Side-chain swaps in a minibinder against an HPt domain

Target, an HPt domain-containing protein from unclassified Verrucomicrobiota: MSEDNSWDSAAIARLEKIGGRKLVREMLAIVLEYVPKKLEAARDGERAGDLDAIQHAVHPIRSSAANVGARAVQELASRIERLAIDKQPGQIPALLREMEAAFIRVQPLLEREMNLP

Starting binder, 69 residues: EEEEEEEEEEIMSLIQALFDMLQSPYNPPPPPYPPPYGDEDEEEMTRLARRIRRLLRRLLRRFERFRRQ

Structure prediction before any mutation:
């Protein structure tokens, strides 16, 4: 059922403790708008063979995913970032596709959480 | 006491994530034959950056409260 999204909703409970539903909605709205733009930037970097662009695109994805509990996205972003830093691009295209798929799977769960009263 | 330290760490993690977003350059290289992007994409990123900065300022004020204890 939830195996494919790897969402840790405890992260949302932590946000709510810090700043209530307002913080939860604000952070989720930012992440949901920001991550797709950086996924596109990472994909463009991959097409151009630009490992620095890939690194800089996935770096903020990792930390933002961690703060909303998107664990699969977080893990994949971390792996891609390390590979880009280490100039080992061979696995990056496949990992980017996996990260895009992981975000697509978790996105509706985050949207539902954002829209709760 | 222990709950306050946990909250401080959680707030710092959020602050760090927002800083990472602001520090990341927005530079979408065009594909080989793309139409040029209009001003609308730049406006969206500018609005997003303003929202991120606003939230960051609010979290920094909350974090400052822990430092004064």
């Amino acid at each position: 059922m939830s195996e494919d999204n790897s969402w840790d909703s405890a992260a949302i409970a932590r946000l709510e403790k810090i700043g209530g539903r307002k913080l939860v909605r604000e952070m989720l709205a930012i992440v949901l708008e920001y991550v797709p733009k950086k996924l596109e930037a990472a994909r463009d970097g991959e097409r151009a063979g630009d490992l620095d662009a890939i690194q800089h695109a996935v770096h903020p994805i990792r930390s933002s995913a961690a703060n909303v509990g998107a664990r699969a996205v977080q893990e994949l972003a971390s792996r891609i970032e390390r590979l880009a830093i280490d100039k080992q691009p061979g696995q990056i295209p496949a990992l980017l596709r996996e990260m895009e798929a992981a975000f697509i799977r978790v996105q509706p769960l985050l949207e539902r959480e954002m829209n709760l009263p | 006491e222990e709950e306050e330290e946990e909250e401080e760490e959680e707030i710092m993690s959020l602050i760090q994530a927002l800083f990472d977003m602001l520090q990341s350059p927005y530079n979408p290289p065009p594909p080989p034959y793309p139409p040029p992007y209009g001003d609308e994409d730049e406006e969206e990123m500018t609005r997003l950056a303003r929202r991120i900065r606003r939230l960051l300022r609010r979290l920094l004020r909350r974090f400052e409260r822990f430092r004064r204890q």

The site is helical. It offers a nonpolar patch (L15, I18, L23, M27, I30, Y34), charged side chains (R14, E26, E33, K37, K38) and a mostly polar stretch from H56 to N67. The binder meets it with two helices and part of the loop between them. All structures and binding effects here are predictions from modelled interfaces, not measurements. Each variant is made from the working design, the best so far, and compared with it.

1. Would E6->L + P29->A + L55->A be considered an affinity-maturing change? No, it erodes predicted affinity. Binder positions 6 and 29 have no steady contact before or after. L55, in helix 2, rests against the target's L23 and I30, whereas alanine only grazes E26 and I30, and the binder's L14 also loses the target's M27. Thinner nonpolar packing is the likely cost, though no swap is tested alone.

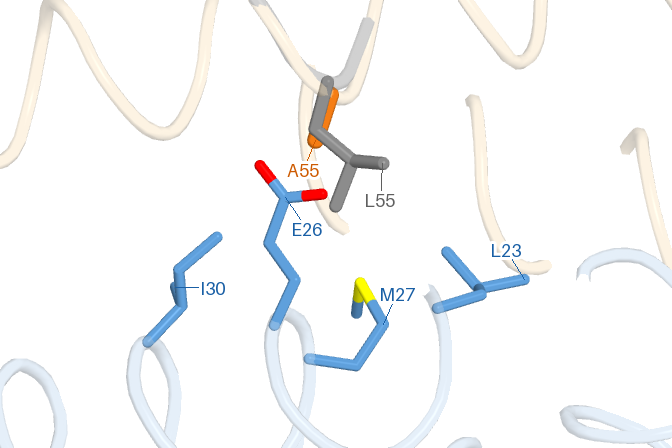
L55->A beside the target's L23, E26, M27 and I30, with the old side chain gray, the new one orange and target residues blue. Dashes in these pictures mark polar contacts in a single prediction; a bond that most other predictions lack is treated as absent in the text.

2. Is L60->I a stronger binder, a weaker binder, or no change? Essentially no change is predicted. Neither side chain at this helix 2 position makes steady contact with the target, so the interface probably has little to notice. L60 stays.

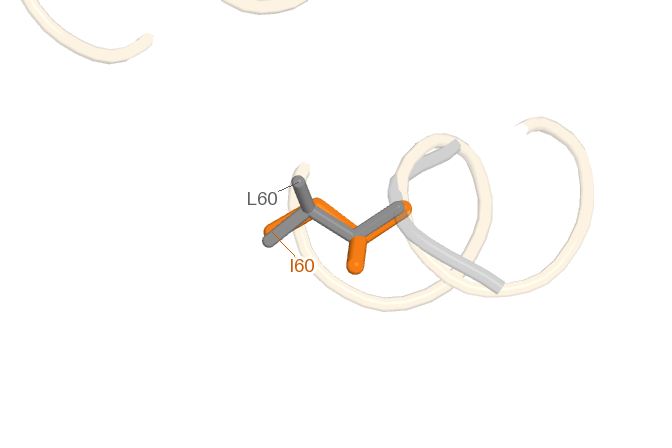
L60->I, with no target residue near enough to draw.

3. How would Y26->E + R51->D change the interaction with the target? It is predicted to weaken it, and the variant cannot be placed reliably, so its contacts are unknown. The binder's loop residue Y26 only brushes the target's K38, while R51 in helix 2 forms a salt bridge with the target's E33. Aspartate could turn that attraction into repulsion, but the swaps' effects cannot be separated.

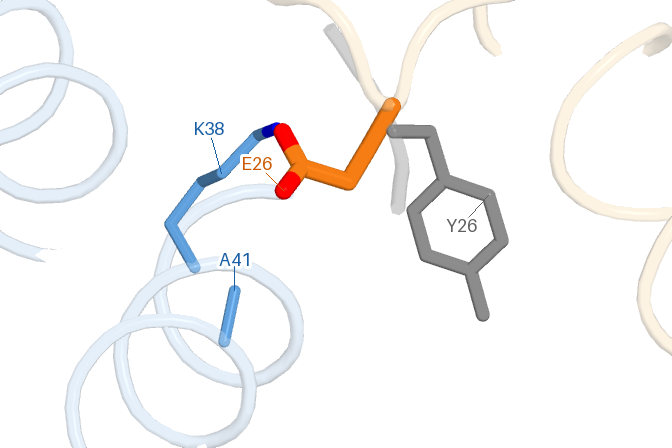
Y26->E near the target's K38 and A41.

4. Is D20->L expected to be affinity-enhancing or affinity-reducing? Expected to be strongly reducing, with no trustworthy bound arrangement. D20, in helix 1, lies against the target's H59 and P60 and hydrogen-bonds to S63. Leucine is similar in shape but its side chain cannot hydrogen-bond, which suggests that this spot needs a polar partner.

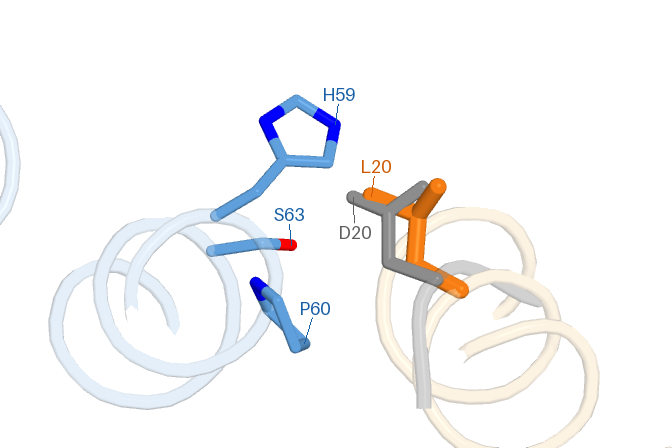
D20->L beside the target's H59, P60 and S63.

5. In what direction, if any, would E7->A + E10->V + I11->W move binding? Upward, by prediction, and this becomes the working design. All three sit in helix 1. A7 gives up a faint touch on the target's I18, V10 keeps R14 and adds I18, and W11 covers I18 as isoleucine did. The binder's L14 gains the target's L23 and trades packing against N67 for a backbone hydrogen bond. L55 shifts from the target's I30 toward E26, and R62 stops packing against I18. A more nonpolar surface around I18 plausibly helps, but the credit belongs to the set.

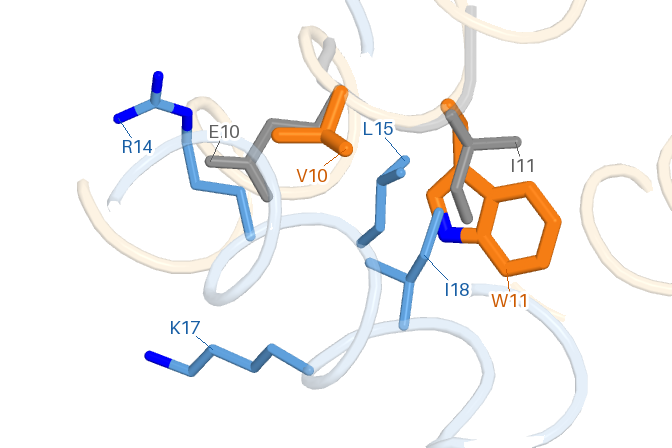
E10->V + I11->W beside the target's R14, L15, K17 and I18.

6. How does E1->S + P30->A look for binding? Promising: predicted binding improves, and both swaps join the working design. One is at the binder's N-terminus and the other in its proline-rich loop. Neither position holds a steady target contact before or after, so the contacts do not explain the gain.

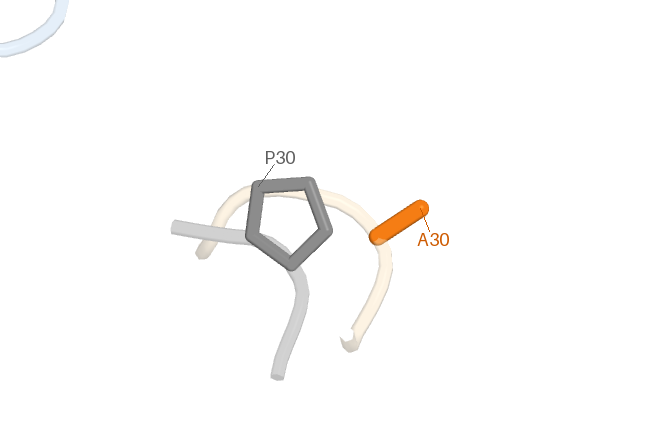
P30->A, with no target residue within drawing range.

7. Would L18->F + Y26->Q + I52->M mature affinity? No, predicted affinity erodes sharply. In helix 1, F18 keeps the target's M27 and adds I30; in helix 2, M52 keeps I30 and adds Y34. Q26 exchanges a light touch on K38 for a hydrogen bond to the target's A53 backbone, and the binder's E3 pairs with the target's K17. However, loop residue S24 leaves the target's P60, and P25 loses its backbone hydrogen bond to K38. Together the swaps may unseat the loop, at a cost the new contacts do not repay.

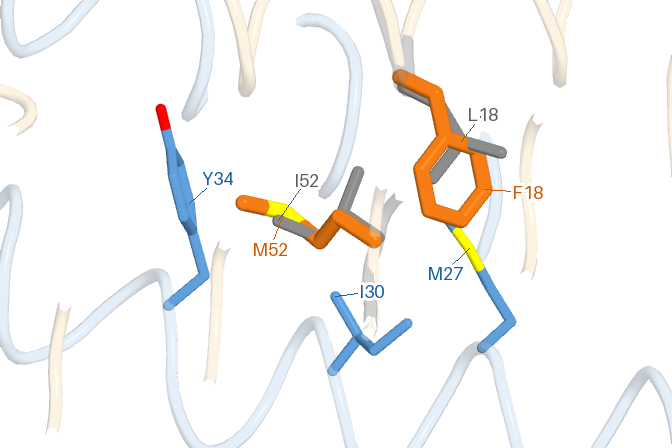
I52->M + L18->F beside the target's M27, I30 and Y34.

8. Which bin takes S24->D: stronger binder, weaker binder, or no change? Weaker binder, as modelled. This loop serine hydrogen-bonds to the target's K38 and H56 backbone and sits against P60. Aspartate keeps only K38, now as a salt bridge. The binder's M21 and P25 lose backbone hydrogen bonds to the target's Y34 and K38, although L14 gains the target's N67 and Y26 gains D52 and A53. Serine's small hydroxyl can both donate and accept hydrogen bonds, and seems to suit this network better than a charge.

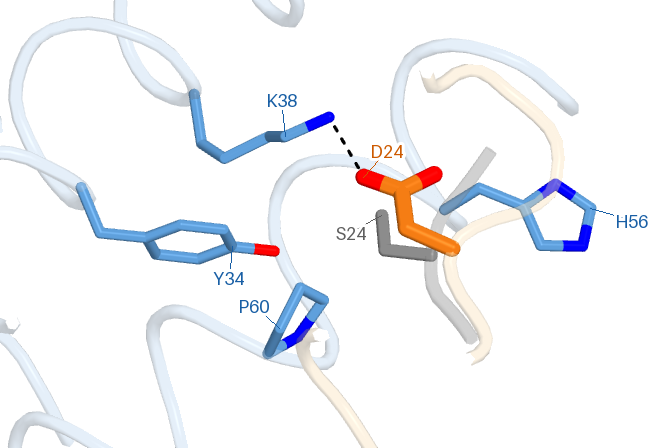
S24->D among the target's Y34, K38, H56 and P60.

9. How would P31->A + I52->T change the interaction? It is predicted to weaken it greatly. Binder loop position 31 has no steady contact either way. I52 lies against the target's I30, which the smaller, more polar threonine hardly reaches, and the binder's P25 loses its hold on the target's K38 and H56. Poorer packing at 52 is a reasonable suspect, though removing a proline could also disturb the loop.

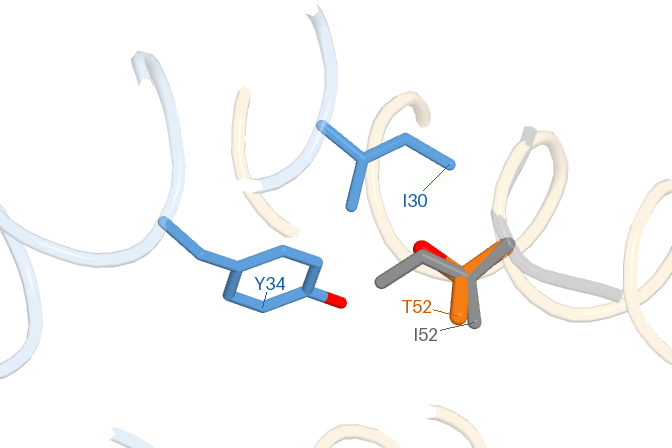
I52->T beside the target's I30 and Y34.

10. Is S13->E + L18->D + R62->K expected to enhance or reduce affinity? Expected to reduce it severely, with the binder's placement left uncertain. In the working design, S13 hydrogen-bonds to the target's N67, L18 meets M27, and R62 in helix 2 hydrogen-bonds to the target's I18 backbone. A charge at 18 would face nonpolar surface, an unfavorable setting, but any of the swaps could contribute.

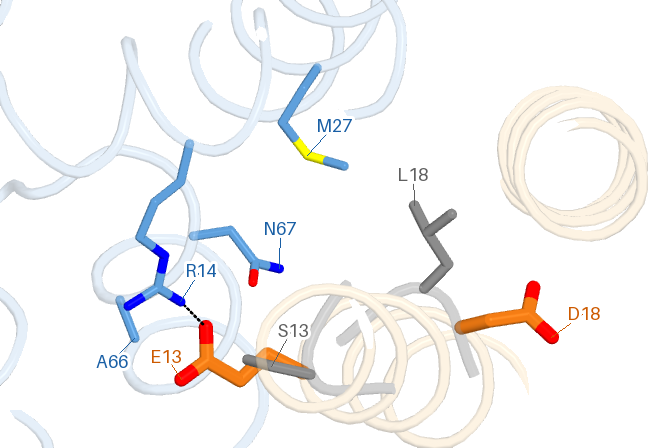
S13->E + L18->D near the target's R14, M27, A66 and N67.

11. Which way, if any, would M45->N move binding? Predicted binding stays about where it is, and M45 is retained. This helix 2 methionine leans on the target's K37; asparagine hydrogen-bonds to it instead, while the binder's E44 comes near the like-charged target E33. Lysine has a nonpolar stem and a charged tip, which may explain why either partner serves.

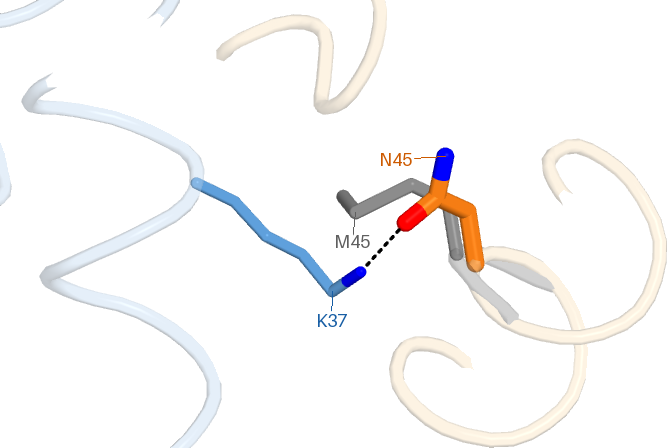
M45->N beside the target's K37.

12. How does L48->D look for binding? Very poor; predicted binding deteriorates steeply. L48, in helix 2, nestles among the target's I30, E33, Y34 and K37. Aspartate forms a salt bridge with K37 but gives up that packing and sets a negative charge near E33. The binder's L14 gains the target's N67, while P25 loses its hydrogen bond to K38 and M45 leaves K37. The salt bridge apparently cannot replace a well-fitted nonpolar side chain.

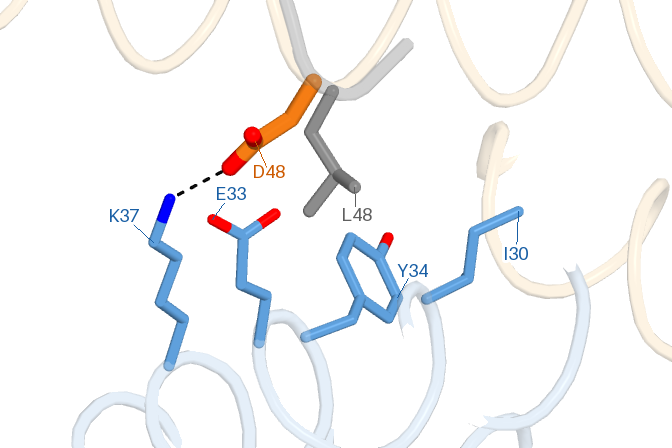
L48->D among the target's I30, E33, Y34 and K37.

13. Would R54->A count as affinity-maturing? No, predicted affinity stays roughly flat, and R54 remains. Neither residue at this helix 2 position engages the target steadily, so its charge appears to matter little to the interface.

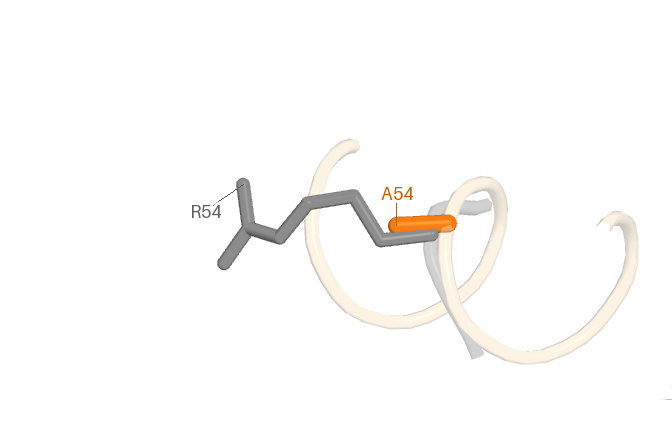
R54->A, with no target residue close enough to show.

14. Is P29->W + L48->K + R51->L a stronger binder, a weaker binder, or no change? A much weaker binder is predicted, with no dependable bound structure. The binder's P29 merely skims the target's D44, but the other swaps remove the leucine seated against I30 and Y34 and the arginine paired with E33. Lysine at 48 could also repel the target's K37. The loss fits the previous swap at 48, without being attributable to that position alone.

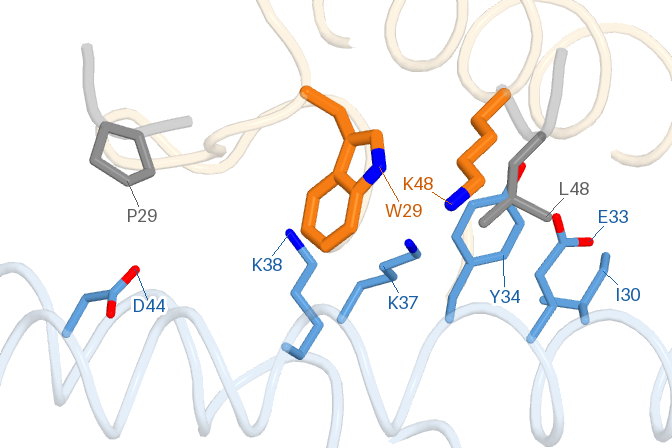
L48->K + P29->W near the target's I30, E33, Y34, K37, K38 and D44.

15. How would E44->L change the interaction? It likely wouldn't change predicted binding, and E44 is kept. This helix 2 glutamate forms a salt bridge with the target's K37, whereas leucine simply rests against it. The binder's D41 takes up a salt bridge with K37 and M45 gains the target's Y34, which may make up the difference.

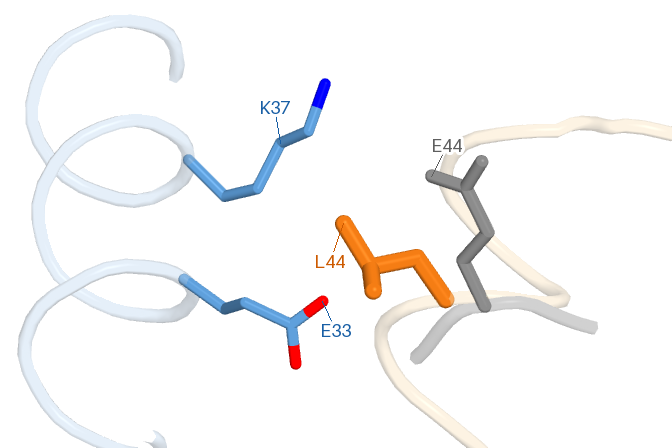
E44->L beside the target's E33 and K37.

16. Is L48->F expected to be affinity-enhancing or affinity-reducing? Expected to be strongly reducing. Phenylalanine still meets the target's E33 and Y34 but loses I30 and K37. Nonpolar character alone is apparently insufficient: leucine's branched shape seems to fit where a larger, flat ring does not.

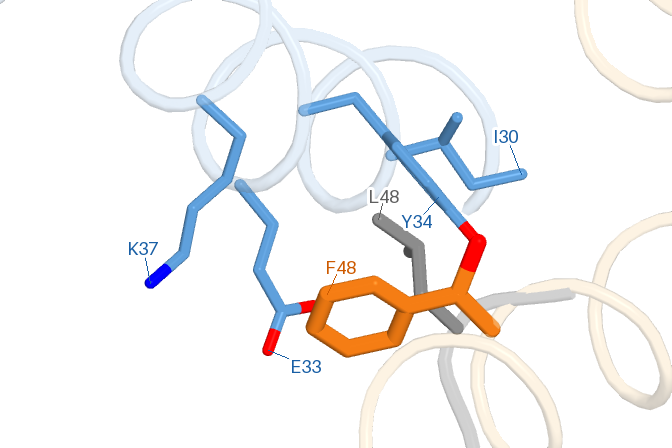
L48->F among the target's I30, E33, Y34 and K37.

17. In what direction, if any, would L59->S move binding? Upward in the prediction, and this becomes the working design. L59, in helix 2, contacts the target's L23, while serine makes no steady contact. Elsewhere, the binder's E6 gains the target's R14, V10 gains L15 as L14 releases it, and L55 gains M27. Removing bulk may let the helices settle more favorably; nothing shows that serine's hydroxyl is responsible.

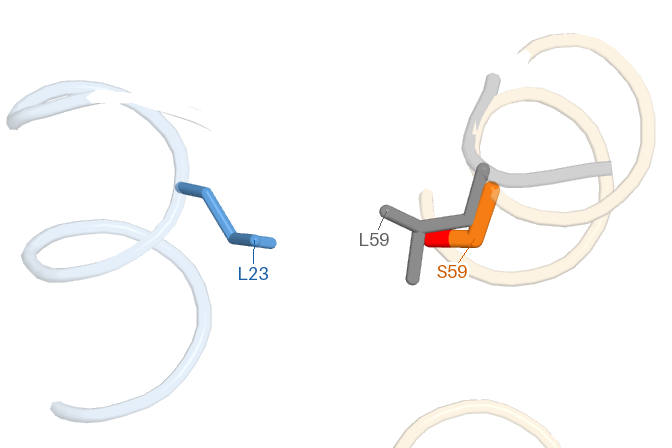
L59->S beside the target's L23.

18. How does S13->N + L14->W look for binding? Very poor; predicted binding falls a long way. In helix 1, N13 keeps the backbone hydrogen bond to the target's N67 but loses serine's additional one. W14 retains leucine's contacts with L23, M27 and N67. Farther off, the binder's S24 loses the target's H56 and P60, and P25 loses its hydrogen bond to K38. The larger side chains may shift the helix and pull the loop away, though neither is tested alone.

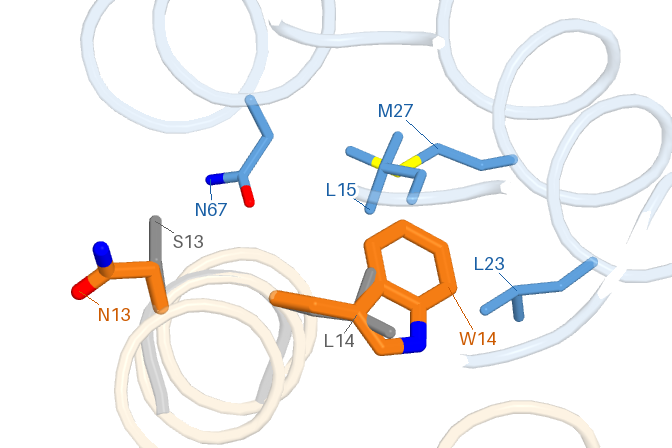
L14->W + S13->N beside the target's L15, L23, M27 and N67.

19. Would D20->L + S24->D + I52->T be an affinity-maturing change? No, it badly erodes predicted affinity, and no bound position can be trusted. The swaps replace D20, hydrogen-bonded here to the target's H59 and S63; S24, linked to K38, H56 and P60; and I52, set against I30 and Y34. The first two each hurt alone, so the result is consistent with disrupted polar anchoring. The share due to T52 is unknown.

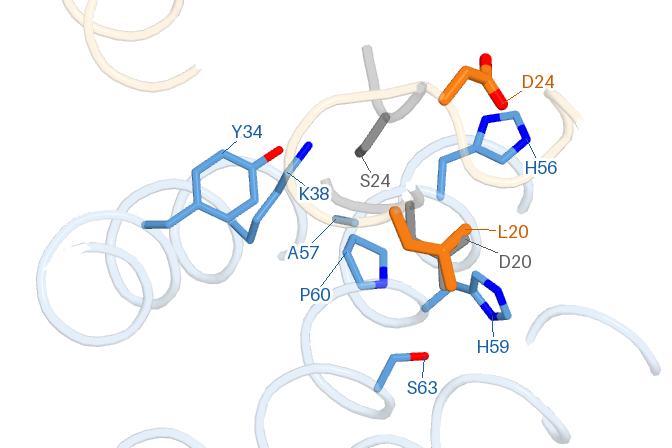
D20->L + S24->D among the target's Y34, K38, H56, A57, H59, P60 and S63.

The best design overall comes from variant 17 and carries E1->S + E7->A + E10->V + I11->W + P30->A + L59->S. It is predicted to bind far better than the start, with a confidently modelled interface.

Final binder: SEEEEEAEEVWMSLIQALFDMLQSPYNPPAPPYPPPYGDEDEEEMTRLARRIRRLLRRSLRRFERFRRQ

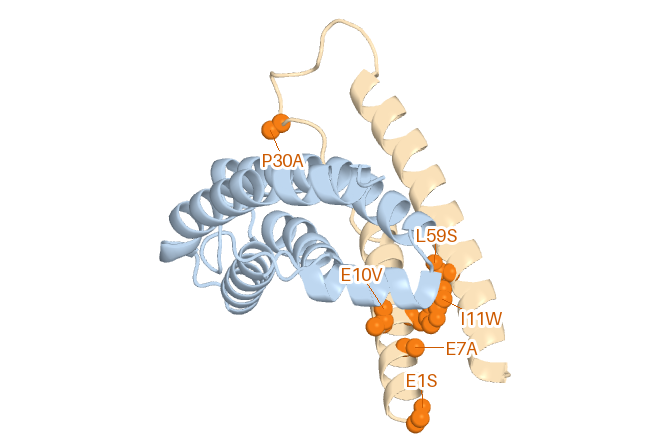
The final complex, with the target pale blue, the binder pale orange and side chains that differ from the start as orange spheres.

The predictions favor a binder that covers the target's nonpolar patch with closely fitted side chains. Leucine at binder position 48 has the clearest support, since both aspartate and phenylalanine fare much worse. L14, M21, I52 and L55 extend that cover across the target's L23, M27, I30 and Y34, while V10 and W11, favored as part of a set, cover I18. At 59, small serine is preferred to leucine.

On the polar side, the predictions favor D20 against the target's H59 and S63, and S24 against K38 and H56. The binder's P25 backbone bond to K38 is lost in several poorer variants and looks worth preserving. S13 at the target's N67 and R51 opposite E33 are sensible to keep, though they are changed only in combinations. Binder positions 44, 45, 54 and 60 tolerate the swaps tried.

The predictions argue against a nonpolar residue at 20, a negative charge at 24, and a charge or ring at 48. More tentatively, they disfavor extra bulk at 14, a ring or charge at 18, and smaller side chains at 52 and 55. A new salt bridge or contact seems worthwhile only if the existing packing and the loop's hydrogen bonds survive it.